User: The target is the Velvet domain-containing protein of Thermothielavioides terrestris.

Target sequence: MAAWTQEEWEMMTEEERNEPIPMFRVRQNMTGPVYRGQWLYPSTIARLEIDPKDAEKARRRLRNNRFIARVQLLTVPDEIDGTDVFLAGDKAARPTLGQHPIPLEDGQPALYLDFEFAHLMVNRTGTFKLRINLFRASSNHQSEKFVAWADGRTFTCWPLVE

Starting antibody Fv, each chain numbered sequentially: VH: QVQLVQSGAEVKKPGASVKVSCKASGYTFTNHNIHWVRQAPGQRLEWMGDIQPLFSVTGYNQKFKGRVTITRDTSASTAYMELSSLRSEDTAVYYCAREVMDVFASWGQGTLVTVSS VL: DIVMTQSPLSLPVTPGEPASISCRSRQSLLDDDGTNNLAWYLQKPGQSPQLLIYKASNRFSGVPDRFSGSGSGTDFTLKISRVEAEDVGVYYCFQYFDDSNTFGGGTKLEIK

Structure prediction before any mutation:
């Protein structure tokens, strides 16, 4: 999980640096062997934990559909981007609002946003990871701004045995 | 050290197109949006559009009515702005700028585009 | 587009004296998170713009303490407590509340 670059950190006031940062992580990875040309299973799911002080803000933002997550395919360890050529499927996801079963210490609901990638396929043999990038759309949804990223596990994509 | 280096000045006739480049260095190119801002002589700064370079997602100022196209080449760490159907009022200095926390923290040196009949 | 209006247009100042620049927006720039989406840029003669202030009152890294921003909603002020020779240039306010992304008309600060 990366919330801030070094430059962003250096720009920030002390007050800004002390604000909670969103926790964004991959909570579900594909399992088992990965074969070229087959759908990854189970779905890759990234989760954004909502700061409890911002729960009403999060509900408003979800109603406005401001968040979008987009997936990259990166080689390991050199992180060469193969997304456009070697990754197929639904490479963007909109959030689903969820609630943890145990509330926070003050009784407020513990909320999260899940971003599910149910249809992904890798068309190249090699060693890779998925990087899920989180963006917040502009008010008219024409552009988007980077929020955070999170990496799934490293995996090997094997040739399909004839 | 962050740098944005733009291509050189251009002289164009009305109706032509111009493409200005903005080569970035000193940071991870795909982590920050690049914006294009112009300034006609004696006029205020005017936002033209931006690109999210990781996935090539663009936003444009509607004033330009589809005359502006913003692109990038991630392997070259370079953004481009193309303005078509040039008019004399498009004579301006064109800046690229790198967004950090929603504001323009780093700016290119500017590219003068002169449109004369 | 959110119209941004600056005053004064020109501001001659004696070195060492304070300066105050006003920016007014036609719409509120106050976001849902309680921040104002307003920035101040300085364009020194012959240079590209440089960021001074963001979120109405936050100084950008390396900007001297003599610069301060204030205001909320539609009315914003940039103050320089003691003007120095290197402060000469045109000051622009900028709204990033919506995707129209508009600048004010500029205030030219000059040394008398």
């Amino acid at each position: 999980m990366a919330a801030w670059t070094q430059e962003e950190w250096e720009m920030m006031t002390e007050e800004e640096r002390n604000e909670p940062i969103p926790m964004f992580r991959v909570r579900q990875n594909m399992t088992g062997p990965v074969y070229r040309g087959q759908w990854l299973y189970p779905s890759t799911i990234a989760r954004l934990e909502i700061d409890p002080k911002d729960a009403e803000k999060a509900r408003r933002r979800l109603r406005n559909n401001r968040f979008i997550a987009r997936v990259q395919l990166l080689t390991v360890p050199d992180e060469i981007d193969g997304t456009d050529v070697f990754l197929a499927g639904d490479k963007a996801a909109r959030p689903t609002l969820g609630q943890h079963p145990i509330p926070l210490e003050d009784g407020q609901p513990a909320l999260y946003l899940d971003f599910e990638f149910a249809h992904l396929m890798v068309n190249r043999t090699g060693t890779f990871k998925l990087r899920i990038n989180l963006f917040r759309a502009s008010s008219n949804h024409q552009s988007e701004k980077f929020v955070a990223w999170a990496d799934g596990r490293t995996f090997t994509c094997w040739p399909l045995v004839e | 050290q962050v740098q944005l280096v733009q291509s050189g000045a251009e002289v164009k006739k009305p109706g032509a197109s111009v493409k200005v480049s903005c080569k970035a260095s000193g940071y991870t190119f795909t982590n920050h949006n690049i914006h294009w801002v112009r300034q006609a002589p004696g006029q205020r700064l005017e936002w033209m559009g931006d690109i999210q370079p990781l996935f090539s997602v663009t936003g444009y100022n509607q004033k330009f009515k589809g005359r502006v196209t913003i692109t990038r080449d991630t392997s070259a760490s370079t953004a481009y702005m193309e303005l078509s159907s040039l008019r004399s009022e498009d004579t301006a200095v064109y800046y690229c700028a790198r967004e950090v926390m929603d504001v323009f923290a780093s700016w290119g040196q500017g590219t003068l585009v002169t449109v004369s009949s | 587009d959110i119209v941004m209006t600056q005053s004064p247009l020109s501001l001659p100042v004696t070195p060492g004296e304070p300066a105050s620049i006003s920016c007014r927006s036609r719409q509120s720039l106050l976001d849902d998170d309680g921040t104002n989406n307003l920035a101040w840029y300085l364009q020194k003669p012959g240079q590209s713009p440089q960021l001074l202030i963001y979120k109405a009152s936050n100084r950008f890294s390396g900007v001297p303490d003599r610069f301060s921003g204030s205001g909320s909603g539609t009315d914003f002020t940039l103050k320089i407590s003691r003007v120095e020779a290197e402060d000469v240039g045109v000051y622009y306010c900028f709204q990033y509340f919506d995707d129209s992304n508009t600048f004010g008309g500029g205030t030219k600060l000059e040394i008398k």

All structures and binding effects here are predictions, not measurements.

What does heavy Met101Arg/light Asn101Gln do? The methionine touches target Glu8 and Met12; the asparagine has no steady partner.

Advisor: Predicted affinity is higher, and this mutant becomes the working design. The arginine keeps both contacts and adds a salt bridge to target Glu16, while the glutamine grazes target Lys145. A long, positive side chain probably suits this acidic patch, though neither replacement is tested alone.

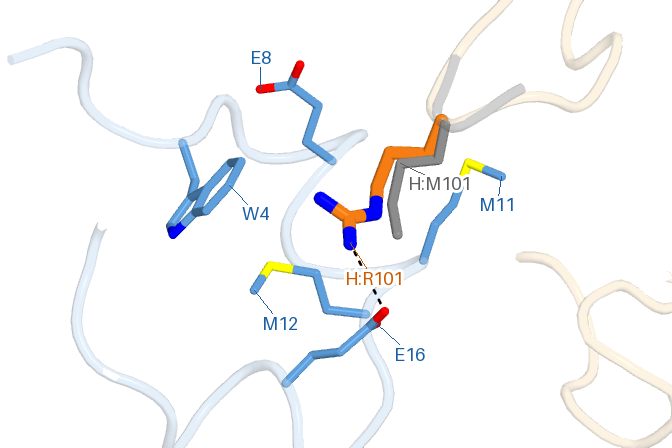
Heavy Met101Arg near target Glu8, Met12 and Glu16, with the old side chain gray, the new orange and the target blue. The close-ups each come from a single predicted structure, whose polar contacts are dashed; the text follows the consensus of the predictions, so the two can differ.

User: And heavy Gln52Asn/Phe55Ser? The glutamine hydrogen-bonds to target Glu144; the phenylalanine lies against target Arg70, Val71, Gln72, Asn133 and Phe135.

Advisor: The predicted effect is strongly negative. The mutant cannot be placed reliably, so its contacts are unknown. Shorter side chains may leave these target strands uncovered.

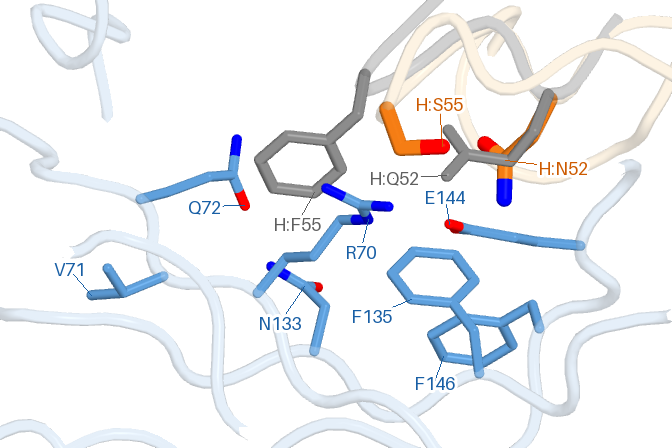
Heavy Gln52Asn/Phe55Ser laid onto the earlier pose, near target Arg70, Phe135 and Glu144.

User: What about heavy Asn31Arg/heavy Val57Thr/light Asp33Glu? The asparagine has no lasting contact, the valine touches target Ser143 and Glu144, and the aspartate pairs with target Lys57.

Advisor: This mutant is predicted to bind more tightly, and all three replacements are kept. In a shifted pose, the arginine rests on target Phe146 and Trp149, the threonine stays against target Glu144, and the glutamate pairs with target Arg61 and Arg66. Longer reach on both chains plausibly helps.

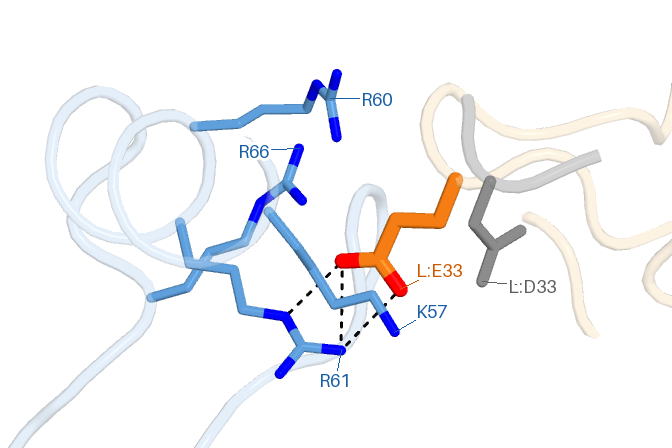
Light Asp33Glu near target Lys57, Arg61 and Arg66, with the old binder laid onto the new pose.

User: Heavy His32Arg/light Asp98Ser? The histidine contacts target Glu8; the aspartate skims target Asn140 and His141.

Advisor: Predicted affinity is about the same, so the working design stands. Neither new residue holds a steady contact, suggesting the old contacts contribute little.

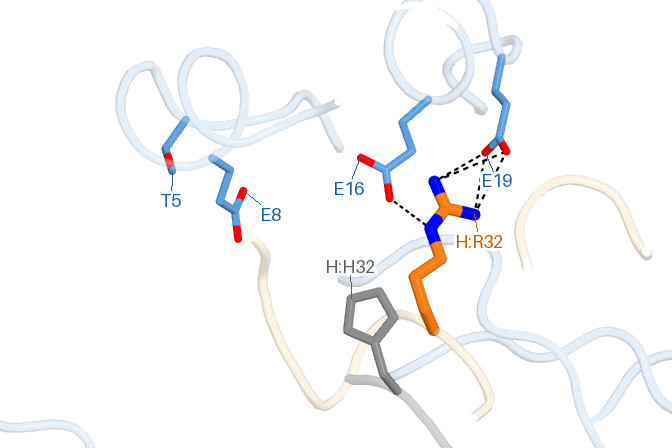
Heavy His32Arg near target Thr5 and Glu8.

User: How does heavy Phe55Lys/Thr57Ser fare? The ring covers target Arg70, Gln72 and Phe135, and the threonine meets target Glu144.

Advisor: It is predicted to bind more weakly. The serine hydrogen-bonds to target Glu144's backbone, but the lysine keeps only target Arg70, another positive charge. Repulsion and lost packing probably outweigh the new bond.

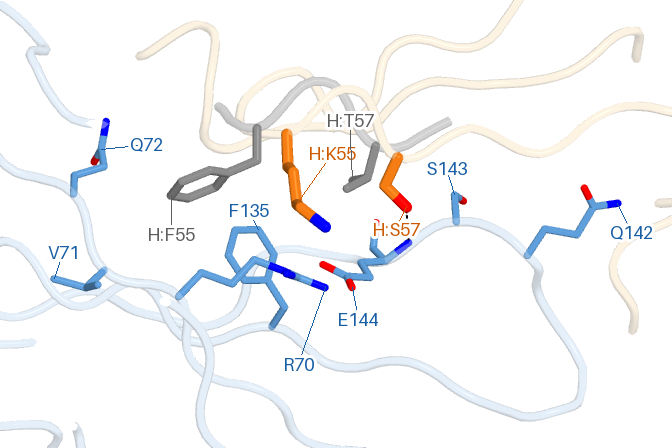
Heavy Phe55Lys/Thr57Ser near target Arg70, Phe135 and Glu144.

User: And heavy Ser106Thr/light Phe60Pro? The serine brushes target Glu7; the phenylalanine leans on target Met11.

Advisor: The predicted effect is roughly neutral, and neither is kept. The threonine hydrogen-bonds to target Glu7, and proline still contacts target Met11, so that contact may not require an aromatic ring.

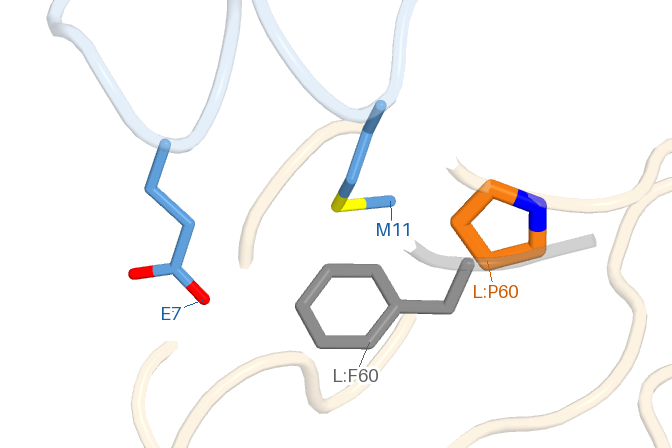
Light Phe60Pro near target Glu7 and Met11.

User: What about heavy Glu99Gln/light Tyr54Leu? The glutamate forms a salt bridge with target Lys145. The tyrosine rests against target Met11 and hydrogen-bonds to its backbone.

Advisor: Predicted affinity is lower. The uncharged glutamine only grazes target Lys145, while leucine, shorter and lacking a hydroxyl, loses target Met11 and just reaches target Glu16. Either loss could be responsible.

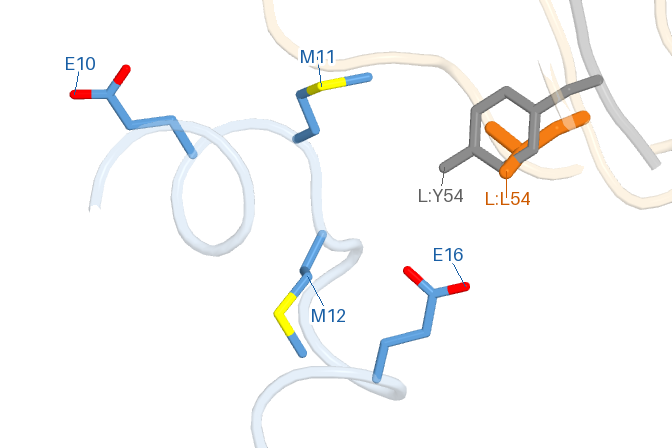
Light Tyr54Leu near target Met11 and Glu16.

User: Heavy His32Tyr/Val100Leu? Both old residues touch target Glu8, and the valine also meets target Glu7 and Met11.

Advisor: The predicted effect is positive, and both join the working design. The tyrosine adds a hydrogen bond to target Glu8, the leucine sits against target Glu7 and Met11, and heavy Arg101 regains target Met12. Together they may fit this helix more closely.

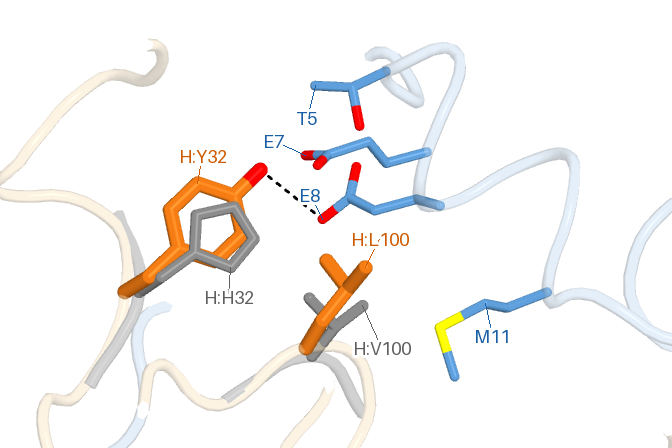
Heavy His32Tyr/Val100Leu near target Glu7, Glu8 and Met11.

User: And light Asp32Val/Asp99Phe? Their backbones hydrogen-bond to target Arg60 and His141, respectively.

Advisor: Predicted affinity hardly moves, so both aspartates stay. The valine contacts target Asn64 and the phenylalanine target His141; new packing perhaps offsets the lost bonds.

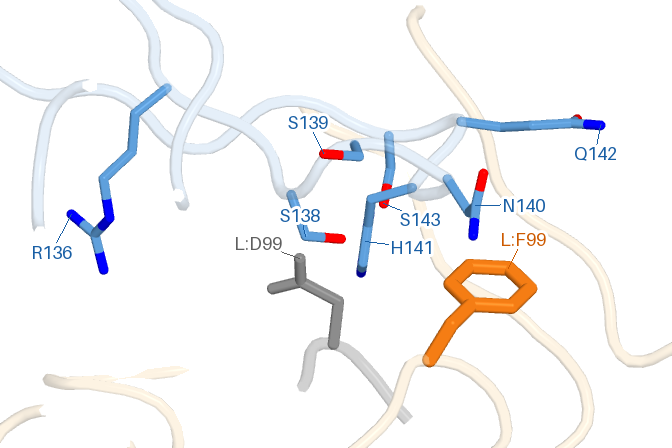
Light Asp99Phe near target Asn140 and His141.

User: What does heavy Leu100Lys/light Asp98Leu do? Heavy Leu100 touches target Glu7 and Met11; the aspartate now has no stable partner.

Advisor: The mutant is predicted to bind more weakly. The lysine leaves both partners to pair with target Glu16, and light Leu98's backbone bonds to target Ser139. New salt bridges apparently do not make up for lost nonpolar packing, although the light replacement may also matter.

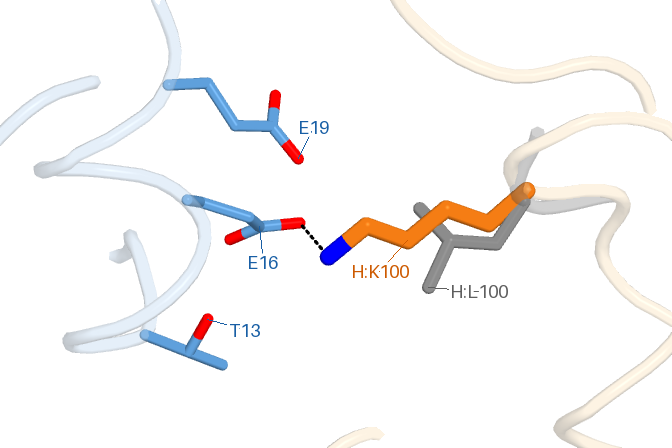
Heavy Leu100Lys near target Thr13, Glu16 and Glu19, with the old binder laid onto the new pose.

User: Heavy Phe55Tyr/heavy Asp102Glu/light Asp32Asn? The ring covers target Arg70, Gln72, Asn133 and Phe135, heavy Asp102 pairs with target Lys145, and light Asp32 contacts target Arg60.

Advisor: Predicted affinity is much lower. The tyrosine hydrogen-bonds to target Asn133 and the backbone of target Arg70 and Val71, but loses target Gln72. The glutamate holds no contact, and the asparagine merely skims target Arg60. The lost salt bridge or the cost of burying a hydroxyl could contribute.

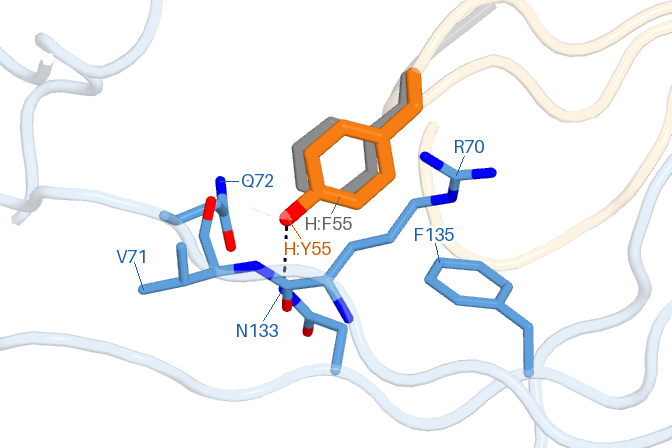
Heavy Phe55Tyr near target Arg70, Val71 and Asn133.

User: How about light Asn58Tyr/Phe60Tyr? The asparagine grazes target Thr13; the phenylalanine touches target Met11.

Advisor: It is predicted to bind about as tightly, leaving the working design unchanged. The tyrosines rest on those same partners, so extra bulk here seems to add little.

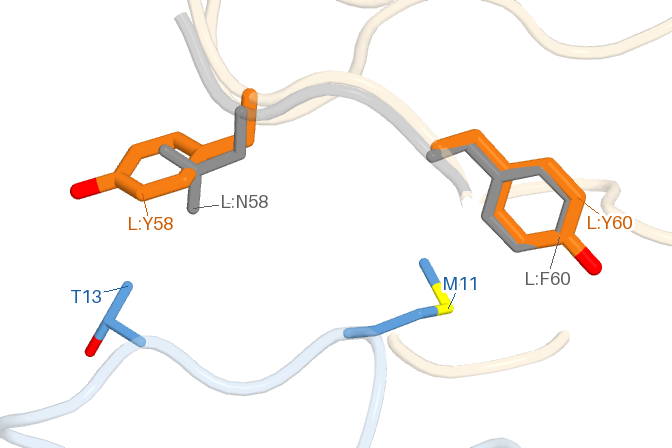
Light Asn58Tyr/Phe60Tyr near target Met11 and Thr13.

User: And heavy Tyr32Asn/light Glu33Tyr? The tyrosine hydrogen-bonds to target Glu8, and the glutamate pairs with target Arg61.

Advisor: The predicted effect is negligible, and neither is adopted. Heavy Asn32 scarcely reaches target Glu8, while light Tyr33 lies against target Arg61 and hydrogen-bonds to it. Heavy Arg31 gains a salt bridge to target Glu8, which may compensate.

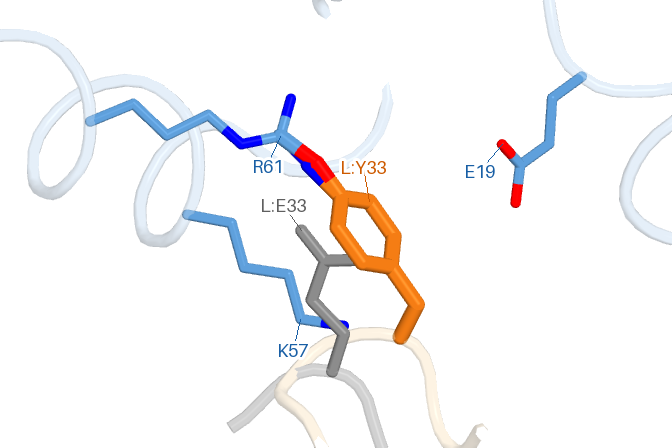
Light Glu33Tyr near target Lys57 and Arg61.

User: Heavy Asn33Arg/light Asp99Ile? The asparagine hydrogen-bonds to target Glu144's backbone, and the aspartate's backbone to target His141.

Advisor: This mutant is predicted to bind far more weakly, with no dependable pose to explain why. Since light position 99 tolerates phenylalanine, crowding by the arginine is the likelier cause, but that is an inference.

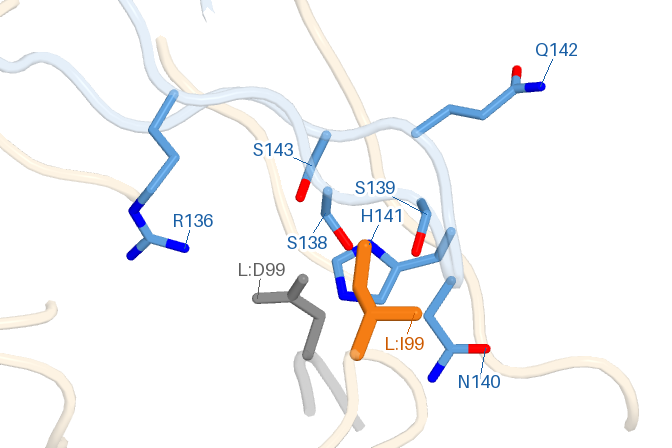
Light Asp99Ile laid onto the earlier pose, near target Asn140 and His141.

User: Which design comes out best, and what does this target want?

Advisor: The working design with heavy Asn31Arg/His32Tyr/Val57Thr/Val100Leu/Met101Arg and light Asp33Glu/Asn101Gln. Its predicted affinity is far higher than the starting antibody's, and its interface is modelled with confidence.

Its sequence: VH: QVQLVQSGAEVKKPGASVKVSCKASGYTFTRYNIHWVRQAPGQRLEWMGDIQPLFSTTGYNQKFKGRVTITRDTSASTAYMELSSLRSEDTAVYYCARELRDVFASWGQGTLVTVSS VL: DIVMTQSPLSLPVTPGEPASISCRSRQSLLDDEGTNNLAWYLQKPGQSPQLLIYKASNRFSGVPDRFSGSGSGTDFTLKISRVEAEDVGVYYCFQYFDDSQTFGGGTKLEIK

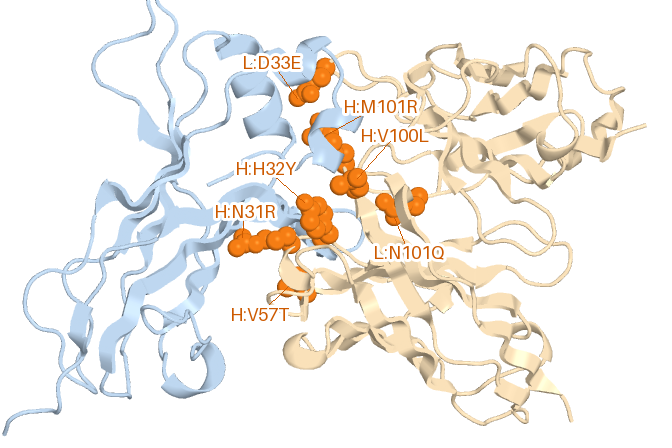
The final complex, target pale blue and binder pale orange, with changed side chains as orange spheres.

Because replacements come in groups, individual roles remain inferred. Around target Glu7, Glu8, Met11 and Glu16, the predictions favor positive charge alongside nonpolar packing: heavy Arg101, heavy Leu100 and light Tyr54. On the target's strands, they favor the plain ring of heavy Phe55, compact heavy Asn33 bonding to the backbone, and acidic heavy Glu99 and Asp102 facing target Lys145. Long side chains at heavy 31 and light 33 may extend the interface, while heavy 32 and light 60 tolerate variety.

The predictions disfavor mutants that put small, charged or hydroxyl-bearing residues at heavy 55, lysine at heavy 100 or arginine at heavy 33, and those that break a salt bridge to target Lys145.